The target, a DUF2116 family Zn-ribbon domain-containing protein from Crocinitomicaceae, poses a problem of mixed chemistry. Its largely helical site sets isoleucines and a tyrosine among charged and amide side chains, so a binder has to cover nonpolar surface while accommodating the polar groups beside it. Every structure and every reported effect here is computed, not measured.

Target sequence: MKAVICENCKEEFKGRSNKKFCSSSCKNQFHNQRNKEKNALFTALNRQLQRNYSVLNQTFDIYRSSPVKLEILEKQGFSTDYHTHNFNAPDGSRYVMIYDLGYKHAFDNQVQIVQMEVELN

Starting binder, a 92-residue minibinder: SEEIAELRRETYEDVEGLVREFAALKPEKAAEGEKLLEALRKEVYEYQDDMGVIKRLRQIGRFLGRNDAPEALVRKFIARFDEFVLELIRLQ

This is the structural model for those sequences.
Amino acid sequence: MKAVICENCKEEFKGRSNKKFCSSSCKNQFHNQRNKEKNALFTALNRQLQRNYSVLNQTFDIYRSSPVKLEILEKQGFSTDYHTHNFNAPDGSRYVMIYDLGYKHAFDNQVQIVQMEVELN
Amino acid sequence: SEEIAELRRETYEDVEGLVREFAALKPEKAAEGEKLLEALRKEVYEYQDDMGVIKRLRQIGRFLGRNDAPEALVRKFIARFDEFVLELIRLQ
């Protein structure tokens, strides 16, 4: 038995070297806090994806196939850093997808928005 | 700035004309068009909130598209919306 630091309360306790927590209460508190932190991260990333989707959806309703300057999307909160997947069309076009909406780059820093059916497996 | 205030006013005037042009083509939608114009007018003249102007312009664009406004009218709206946002970015 040796002195070990509880990962939750940071207090010293006697235990085996592989013990992480001084009590079941500290173990539960630690895991609850970690789950809360992970959920906050998922929520933040999902909000960015939802914002991007909303901007694409609202823009597509107006522009359809007409090109739009990327700056216009970005002014409305769009970020190219967040997407779900890529799609390479048979004609060589590369689309960056956010669920069933996506875009490809066009001339003069414009993008063209597309809506596609997503195959779920 | 005075330049952005003028941009807002010019945008409102052009969009007002487009919505009323559409109302002449589809009178049953005129009341909805006027509600949307009033919301835009408040952002332009009362609140002077550029992101609010963008929001109300999007609502008008979707209104035109969903009610099958002529392509030429939608293109004029898109050109004005593009100009507002791009000039707003340049002036800030």
């Amino acid at each position: 038995m040796k002195a070990v630091i509880c990962e939750n309360c940071k207090e010293e306790f006697k235990g085996r070297s592989n013990k992480k927590f001084c009590s079941s209460s500290c173990k539960n508190q630690f895991h609850n806090q970690r789950n809360k932190e992970k959920n906050a991260l998922f929520t933040a990333l999902n909000r960015q994806l939802q914002r991007n989707y909303s901007v694409l959806n609202q823009t597509f309703d107006i522009y359809r196939s007409s090109p739009v300057k990327l700056e216009i999307l970005e002014k409305q909160g769009f970020s190219t850093d967040y997407h779900t997947h890529n799609f390479n069309a048979p004609d060589g076009s590369r689309y960056v997808m956010i669920y069933d909406l996506g875009y490809k780059h066009a001339f003069d820093n414009q993008v063209q928005i597309v809506q596609m059916e997503v195959e779920l497996n | 700035s005075e330049e952005i205030a003028e941009l807002r006013r010019e945008t409102y005037e052009d969009v007002e004309g487009l919505v009323r042009e559409f109302a002449a083509l589809k009178p049953e939608k005129a009341a909805e068009g006027e509600k949307l114009l009033e919301a835009l007018r408040k952002e332009v003249y009362e609140y002077q909130d550029d992101m609010g102007v963008i929001k109300r312009l999007r609502q008008i664009g979707r209104f035109l598209g969903r009610n099958d406004a002529p392509e030429a009218l939608v293109r004029k709206f898109i050109a004005r919306f593009d100009e507002f946002v791009l000039e707003l970015i340049r002036l800030q």

The binder faces the site with helices 3 and 4. Each trial modifies the parent, meaning the best design so far, and is compared with it. Substitutions are always in the binder, and target residues are identified as such.

## Trial 1: V74->I/F81->L

In helix 4, V74 grazes target I62 and F81 rests against target Y63. For this variant, the predicted affinity declines sharply, and no reliable pose emerges. Leucine may be a poor replacement for a ring beside tyrosine, though the larger side chain at 74 could also be responsible.

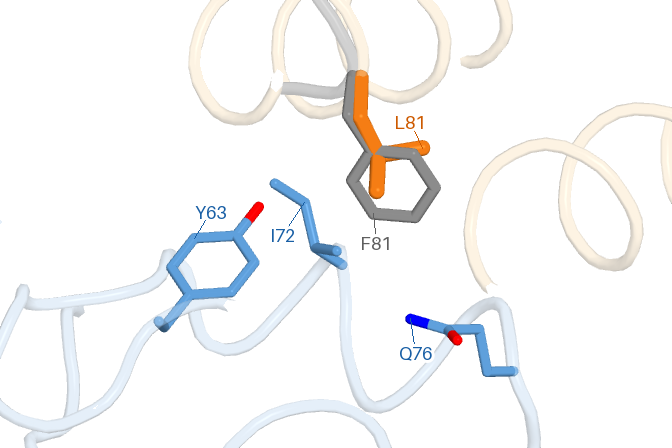
F81->L overlaid on the parent's pose near target Y63, I72 and Q76, with the old side chain in gray, the new one in orange and target residues in blue. Dashes in these pictures mark polar contacts in a single prediction; the discussion ignores those that don't recur across predictions.

## Trial 2: I54->T/F81->V

I54, in helix 3, lies against target Q76, while F81 meets target Y63. The pair is expected to lower affinity greatly, leaving the binder's placement uncertain. Both substitutions remove nonpolar surface, which plausibly loosens the fit, but their effects cannot be separated.

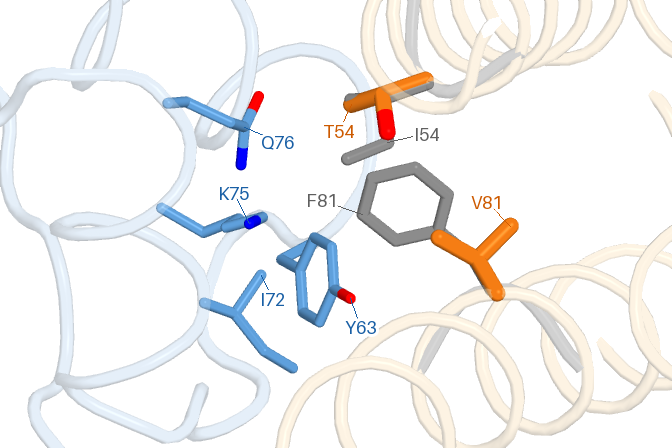
I54->T/F81->V overlaid on the parent's pose, with target Y63, I72, K75 and Q76.

## Trial 3: R66->V/F81->L

R66, in helix 3, forms a salt bridge with target D61, and F81 again starts against target Y63. According to the structural model, the change greatly decreases binding, with no dependable complex. Valine cannot make the salt bridge, but the loss of F81 is common to all three variants so far. That suggests the ring matters, without proving it.

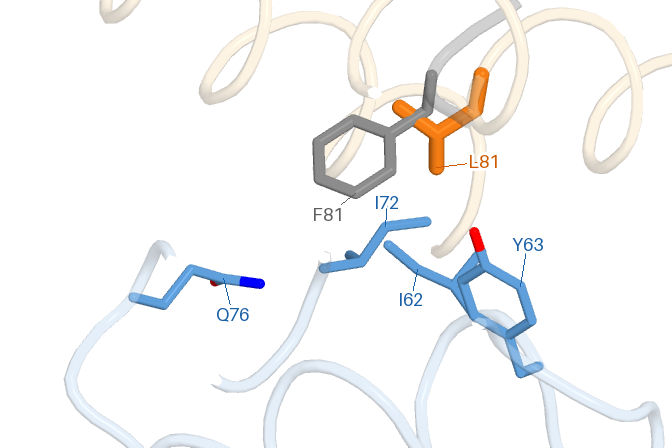
F81->L with target I62, Y63, I72 and Q76.

## Trial 4: R62->L

R62, in helix 3, pairs with the charge of target D61 and leans on target I62. This substitution is predicted to strengthen binding, and the variant becomes the parent.

L62 gives up the salt bridge and packs against target Q58, D61 and I62, while binder I54 gains contact with target K75. Leucine probably covers the target's isoleucine without bringing a charge that is costly to remove from water. Target D61 still has binder R66 as a partner.

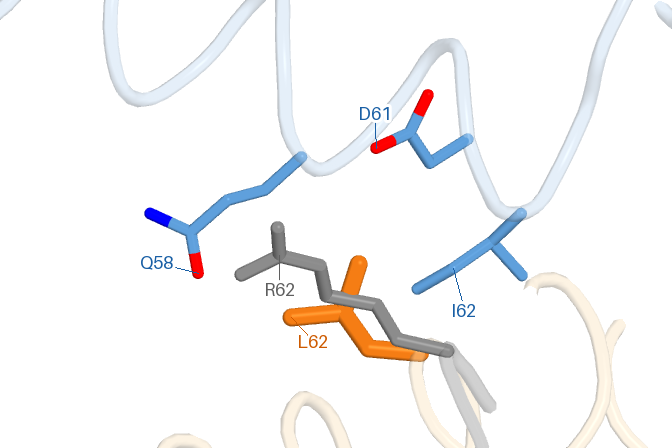
R62->L with target Q58, D61 and I62.

## Trial 5: F77->M

F77, in helix 4, sits against target I62. Calculations indicate that methionine here strongly disfavors complex formation, and they yield no trustworthy pose. Both residues are nonpolar, so shape is the likelier issue: a rigid ring may support the contact, or the binder's own helix packing, better than a flexible chain.

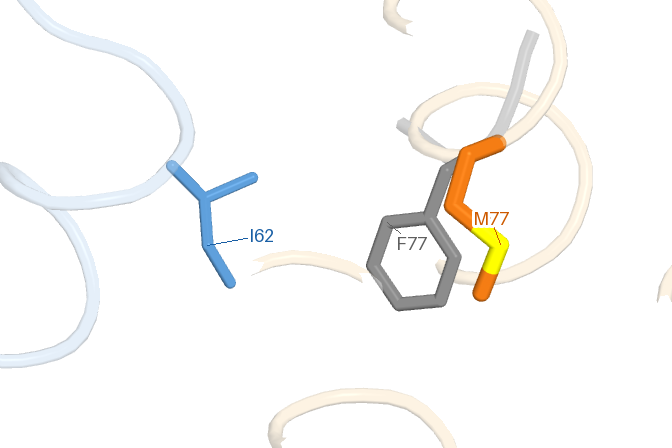
F77->M beside target I62.

## Trial 6: G61->L/L86->D

G61, in helix 3, only brushes target I62, while L86, in helix 4, contacts target K69, E71 and I72. Predicted affinity falls far below the parent's, and the binder finds no well-defined position. Leucine may not fit the space left by glycine. Aspartate, despite the nearby lysine, would put a charge against target I72 and close to target E71. Either could account for the loss.

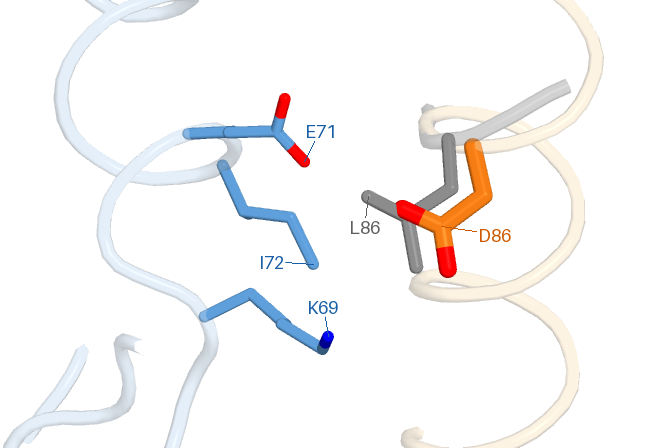
L86->D overlaid on the parent's pose, with target K69, E71 and I72.

## Trial 7: M51->Y/R58->D

In helix 3, M51 has only marginal contact with target K75. R58 hydrogen bonds to target Q58 and Q76 and also packs against the former. Modelled affinity drops steeply, with no credible pose. Aspartate is probably too short to span the two glutamines, and the added tyrosine ring may contribute as well.

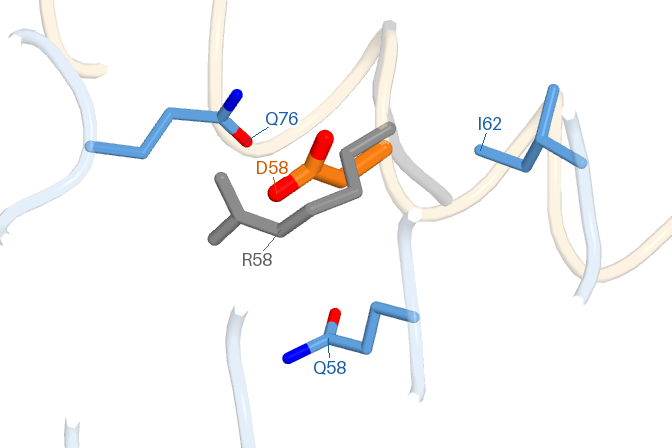
R58->D overlaid on the parent's pose, with target Q58, I62 and Q76.

## Trial 8: R66->H/V85->M

R66 holds the salt bridge to target D61, and V85, in helix 4, lies on target I72 and K75. These substitutions are expected to reduce affinity substantially.

H66 makes no lasting contact, while M85 keeps valine's partners. Binder I54 loses target K75, and binder L62 loses target Q58. The missing salt bridge may matter in this parent, or the longer methionine may push the surfaces apart.

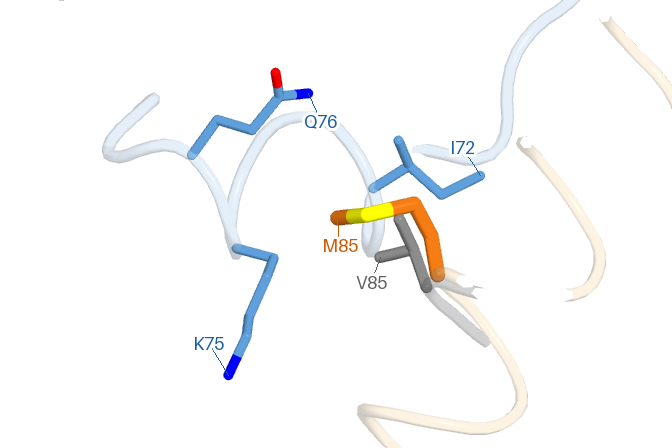
V85->M with target I72, K75 and Q76.

## Trial 9: R58->M

Here only R58 changes, the residue that links target Q58 and Q76 through hydrogen bonds. In the model, binding decreases greatly and no convincing complex forms. Methionine retains a long side chain but cannot donate those bonds, so this parent appears to depend on them.

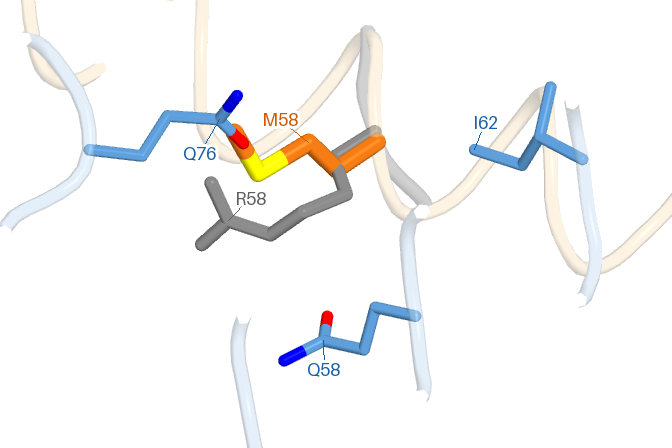
R58->M overlaid on the parent's pose, with target Q58, I62 and Q76.

## Trial 10: L62->H/Q92->K

L62 covers target Q58, D61 and I62, and the terminal Q92 hydrogen bonds to target K75. The pair is predicted to weaken binding severely, leaving the pose unresolved. Histidine may fit the leucine's patch poorly, and lysine would replace a hydrogen bond acceptor with a positive charge beside target K75. The trial does not distinguish these explanations.

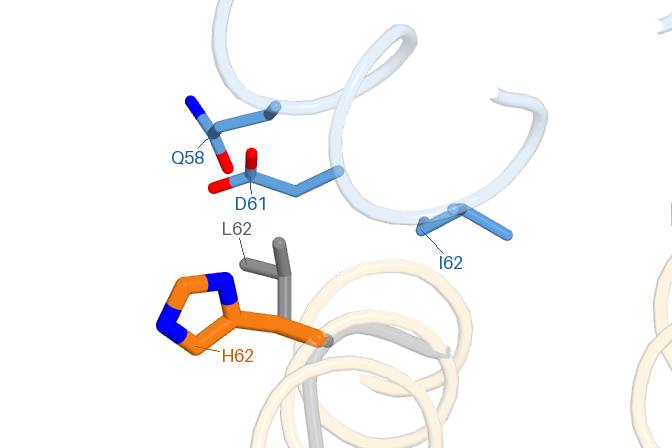
L62->H overlaid on the parent's pose, with target Q58, D61 and I62.

## Trial 11: D82->N

D82, in helix 4, hydrogen bonds to target Y63 and packs against both that residue and target I72. Calculations indicate that asparagine strongly disfavors the complex, and no reliable arrangement is found. Size hardly changes, which points to the carboxylate itself, probably a better acceptor for the tyrosine hydroxyl than a neutral amide.

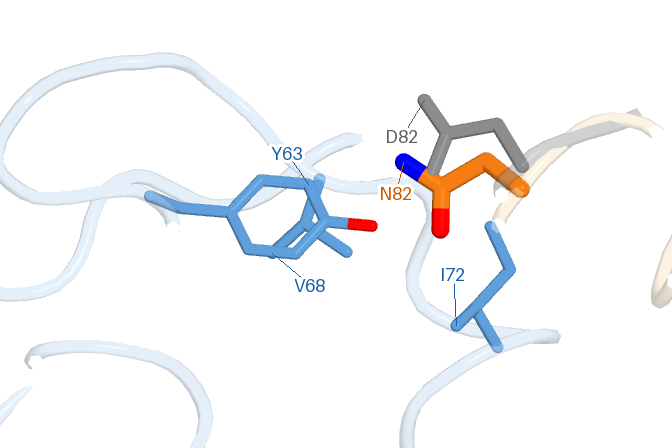
D82->N overlaid on the parent's pose, with target Y63, V68 and I72.

## Trial 12: R58->M/G65->R

R58 bonds to target Q58 and Q76, while G65, further along helix 3, scarcely reaches target D61 and R64. Predicted affinity improves over the parent, and both substitutions are carried forward.

M58 packs against target Q58 and I62. R65 hydrogen bonds to the backbone of target I62 and lies against target I62 and R64, despite the like charge of the latter. Binder M51 now rests on target K75. Three contacts disappear: binder I54 with target K75, binder L62 with target Q58, and the salt bridge from binder R66 to target D61.

Since R58->M alone is strongly unfavorable in the same parent, G65->R is what rescues it. The backbone bond plausibly supplies a new anchor in place of the glutamine bonds. Whether M58 is better than R58 once R65 is present remains untested.

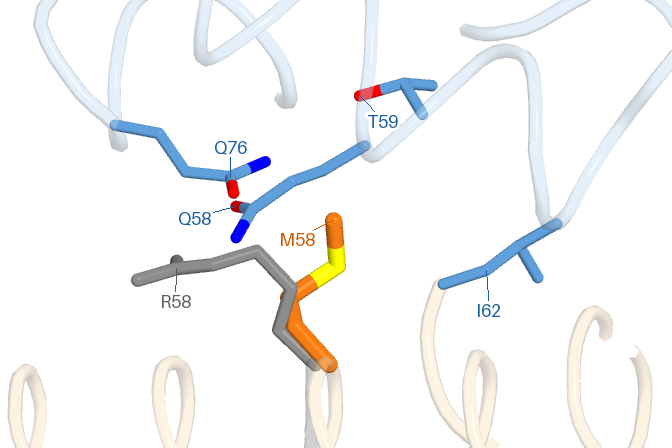
R58->M with target Q58, T59, I62 and Q76.

## Trial 13: R65->Y

R65 bonds to the backbone of target I62 and sits close to the positive charge of target R64. With tyrosine here, computed affinity declines sharply.

The pose shifts, Y65 has no persistent target contact, and binder F81 leaves target Y63. Any relief from charge repulsion seems to be outweighed by the loss of the backbone anchor.

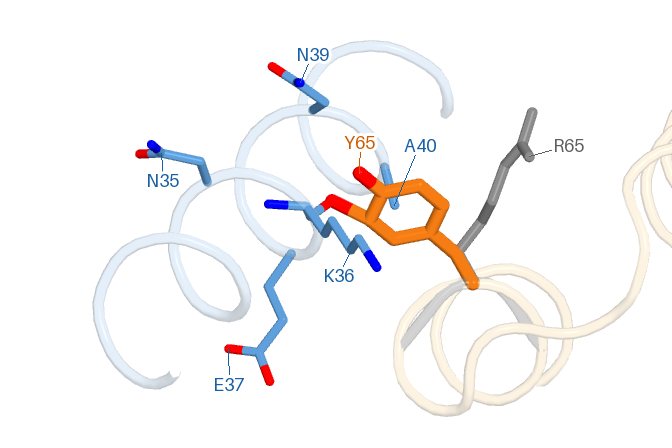
R65->Y with the parent overlaid on the new pose, showing target N35, K36, E37, N39 and A40.

## Trial 14: R65->W

The starting point is again R65, with its backbone bond and its packing on target I62 and R64. Tryptophan is expected to lower affinity by a wide margin.

W65 lies against target R64 but neither bonds to nor packs on target I62, and binder M51 loses target K75. Taken with tyrosine, this suggests that the position needs arginine's reach and hydrogen bond donors more than bulk.

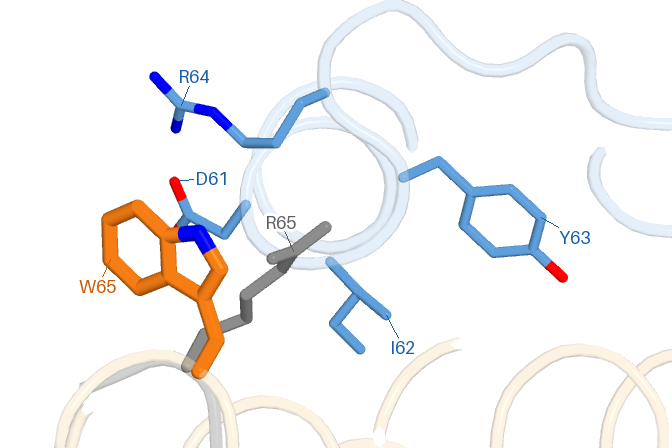
R65->W with target D61, I62, Y63 and R64.

## Trial 15: M51->F/V85->I

M51 rests on target K75, and V85 on target I72 and K75. According to the model, the pair decreases binding, though less drastically than the preceding substitutions.

F51 only skims target K75, while I85 keeps both of valine's partners. Binder L62 regains target Q58, but binder I54 loses target Q76. Flexible methionine may follow the lysine chain better than a ring does, or the extra carbon at 85 may disturb the fit.

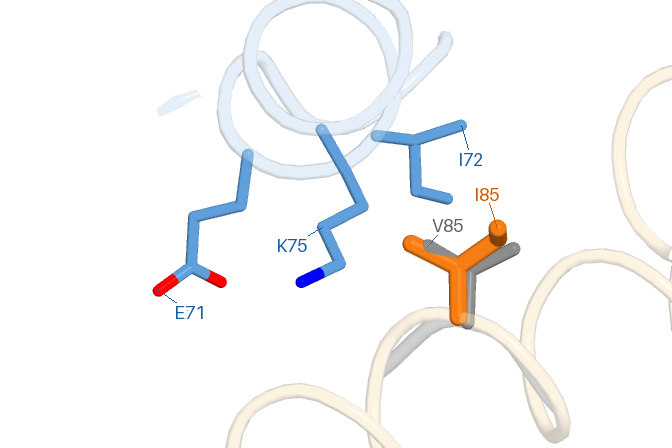
V85->I with target E71, I72 and K75.

## Trial 16: A39->D/D68->N

Neither A39, in helix 2, nor D68, in a loop, makes a sustained contact with the target. The substitutions are predicted to leave binding essentially unchanged, and the parent is kept. D39 and N68 also stay clear of the target, which probably explains why these changes in charge are tolerated.

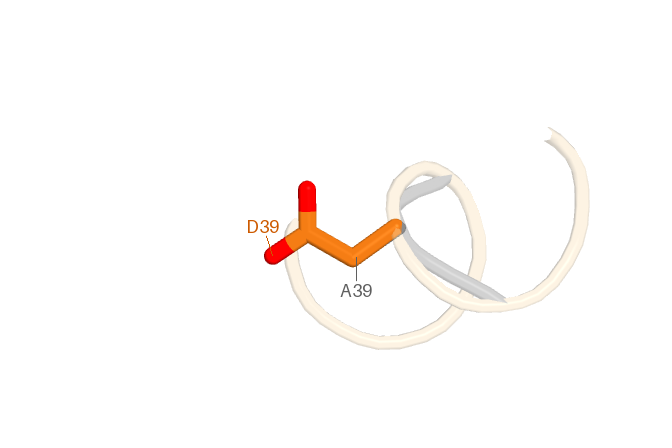
A39->D, with no target residue close enough to be drawn.

## Trial 17: I78->F/F81->E

In helix 4, I78 packs against target I62 and Y63, and F81 against target Y63 and I72. Calculations indicate that the pair strongly disfavors binding, with no dependable pose. Glutamate would bring a charge into a largely nonpolar patch, and phenylalanine may crowd position 78. Neither effect is isolated.

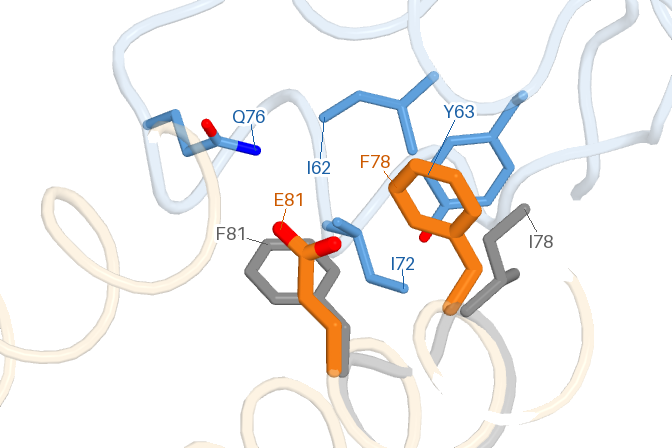
I78->F/F81->E overlaid on the parent's pose, with target I62, Y63, I72 and Q76.

## The resulting design

The best design comes from trial 12 and carries R58->M/R62->L/G65->R. It is predicted to bind far better than the starting binder, and its interface is modelled with confidence.

Final sequence: SEEIAELRRETYEDVEGLVREFAALKPEKAAEGEKLLEALRKEVYEYQDDMGVIKRLMQIGLFLRRNDAPEALVRKFIARFDEFVLELIRLQ

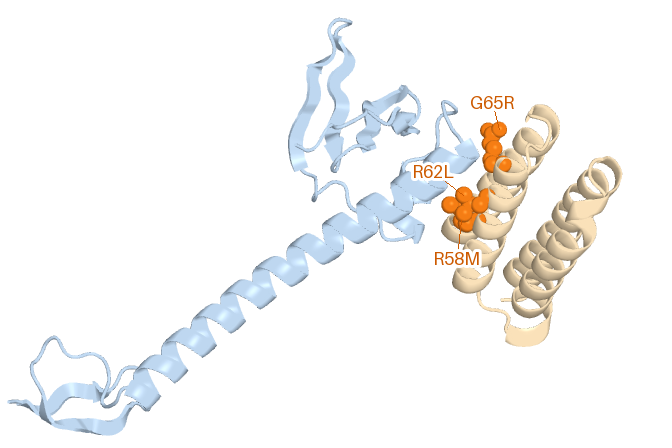
The final complex, with the target in pale blue, the binder in pale orange and the side chains that differ from the start as orange spheres.

## What this target wants

The predictions favor nonpolar cover over target I62, Y63 and I72, secured by well-placed hydrogen bonds. On binder helix 3, that means leucine at 62 and arginine at 65, which reaches the backbone of target I62. Methionine at 58 works alongside R65; with glycine at 65, the hydrogen-bonding R58 is preferred. Salt bridges to target D61 appear dispensable in this arrangement.

On binder helix 4, the predictions favor a carboxylate at 82 for target Y63, surrounded by the nonpolar I78, F81, V85 and L86. F77 is worth keeping, although it is not among the final design's main contacts. At the edge, binder M51 and I89 lie against target K75, binder Q92 hydrogen bonds to it, and binder I54 meets target Q76.

The clearest things to avoid are aromatic residues at 65, asparagine at 82 and methionine at 77. Replacing F81, enlarging V85 and putting a charge at 86 also accompany predicted losses, but only in paired substitutions, so those cautions are less certain.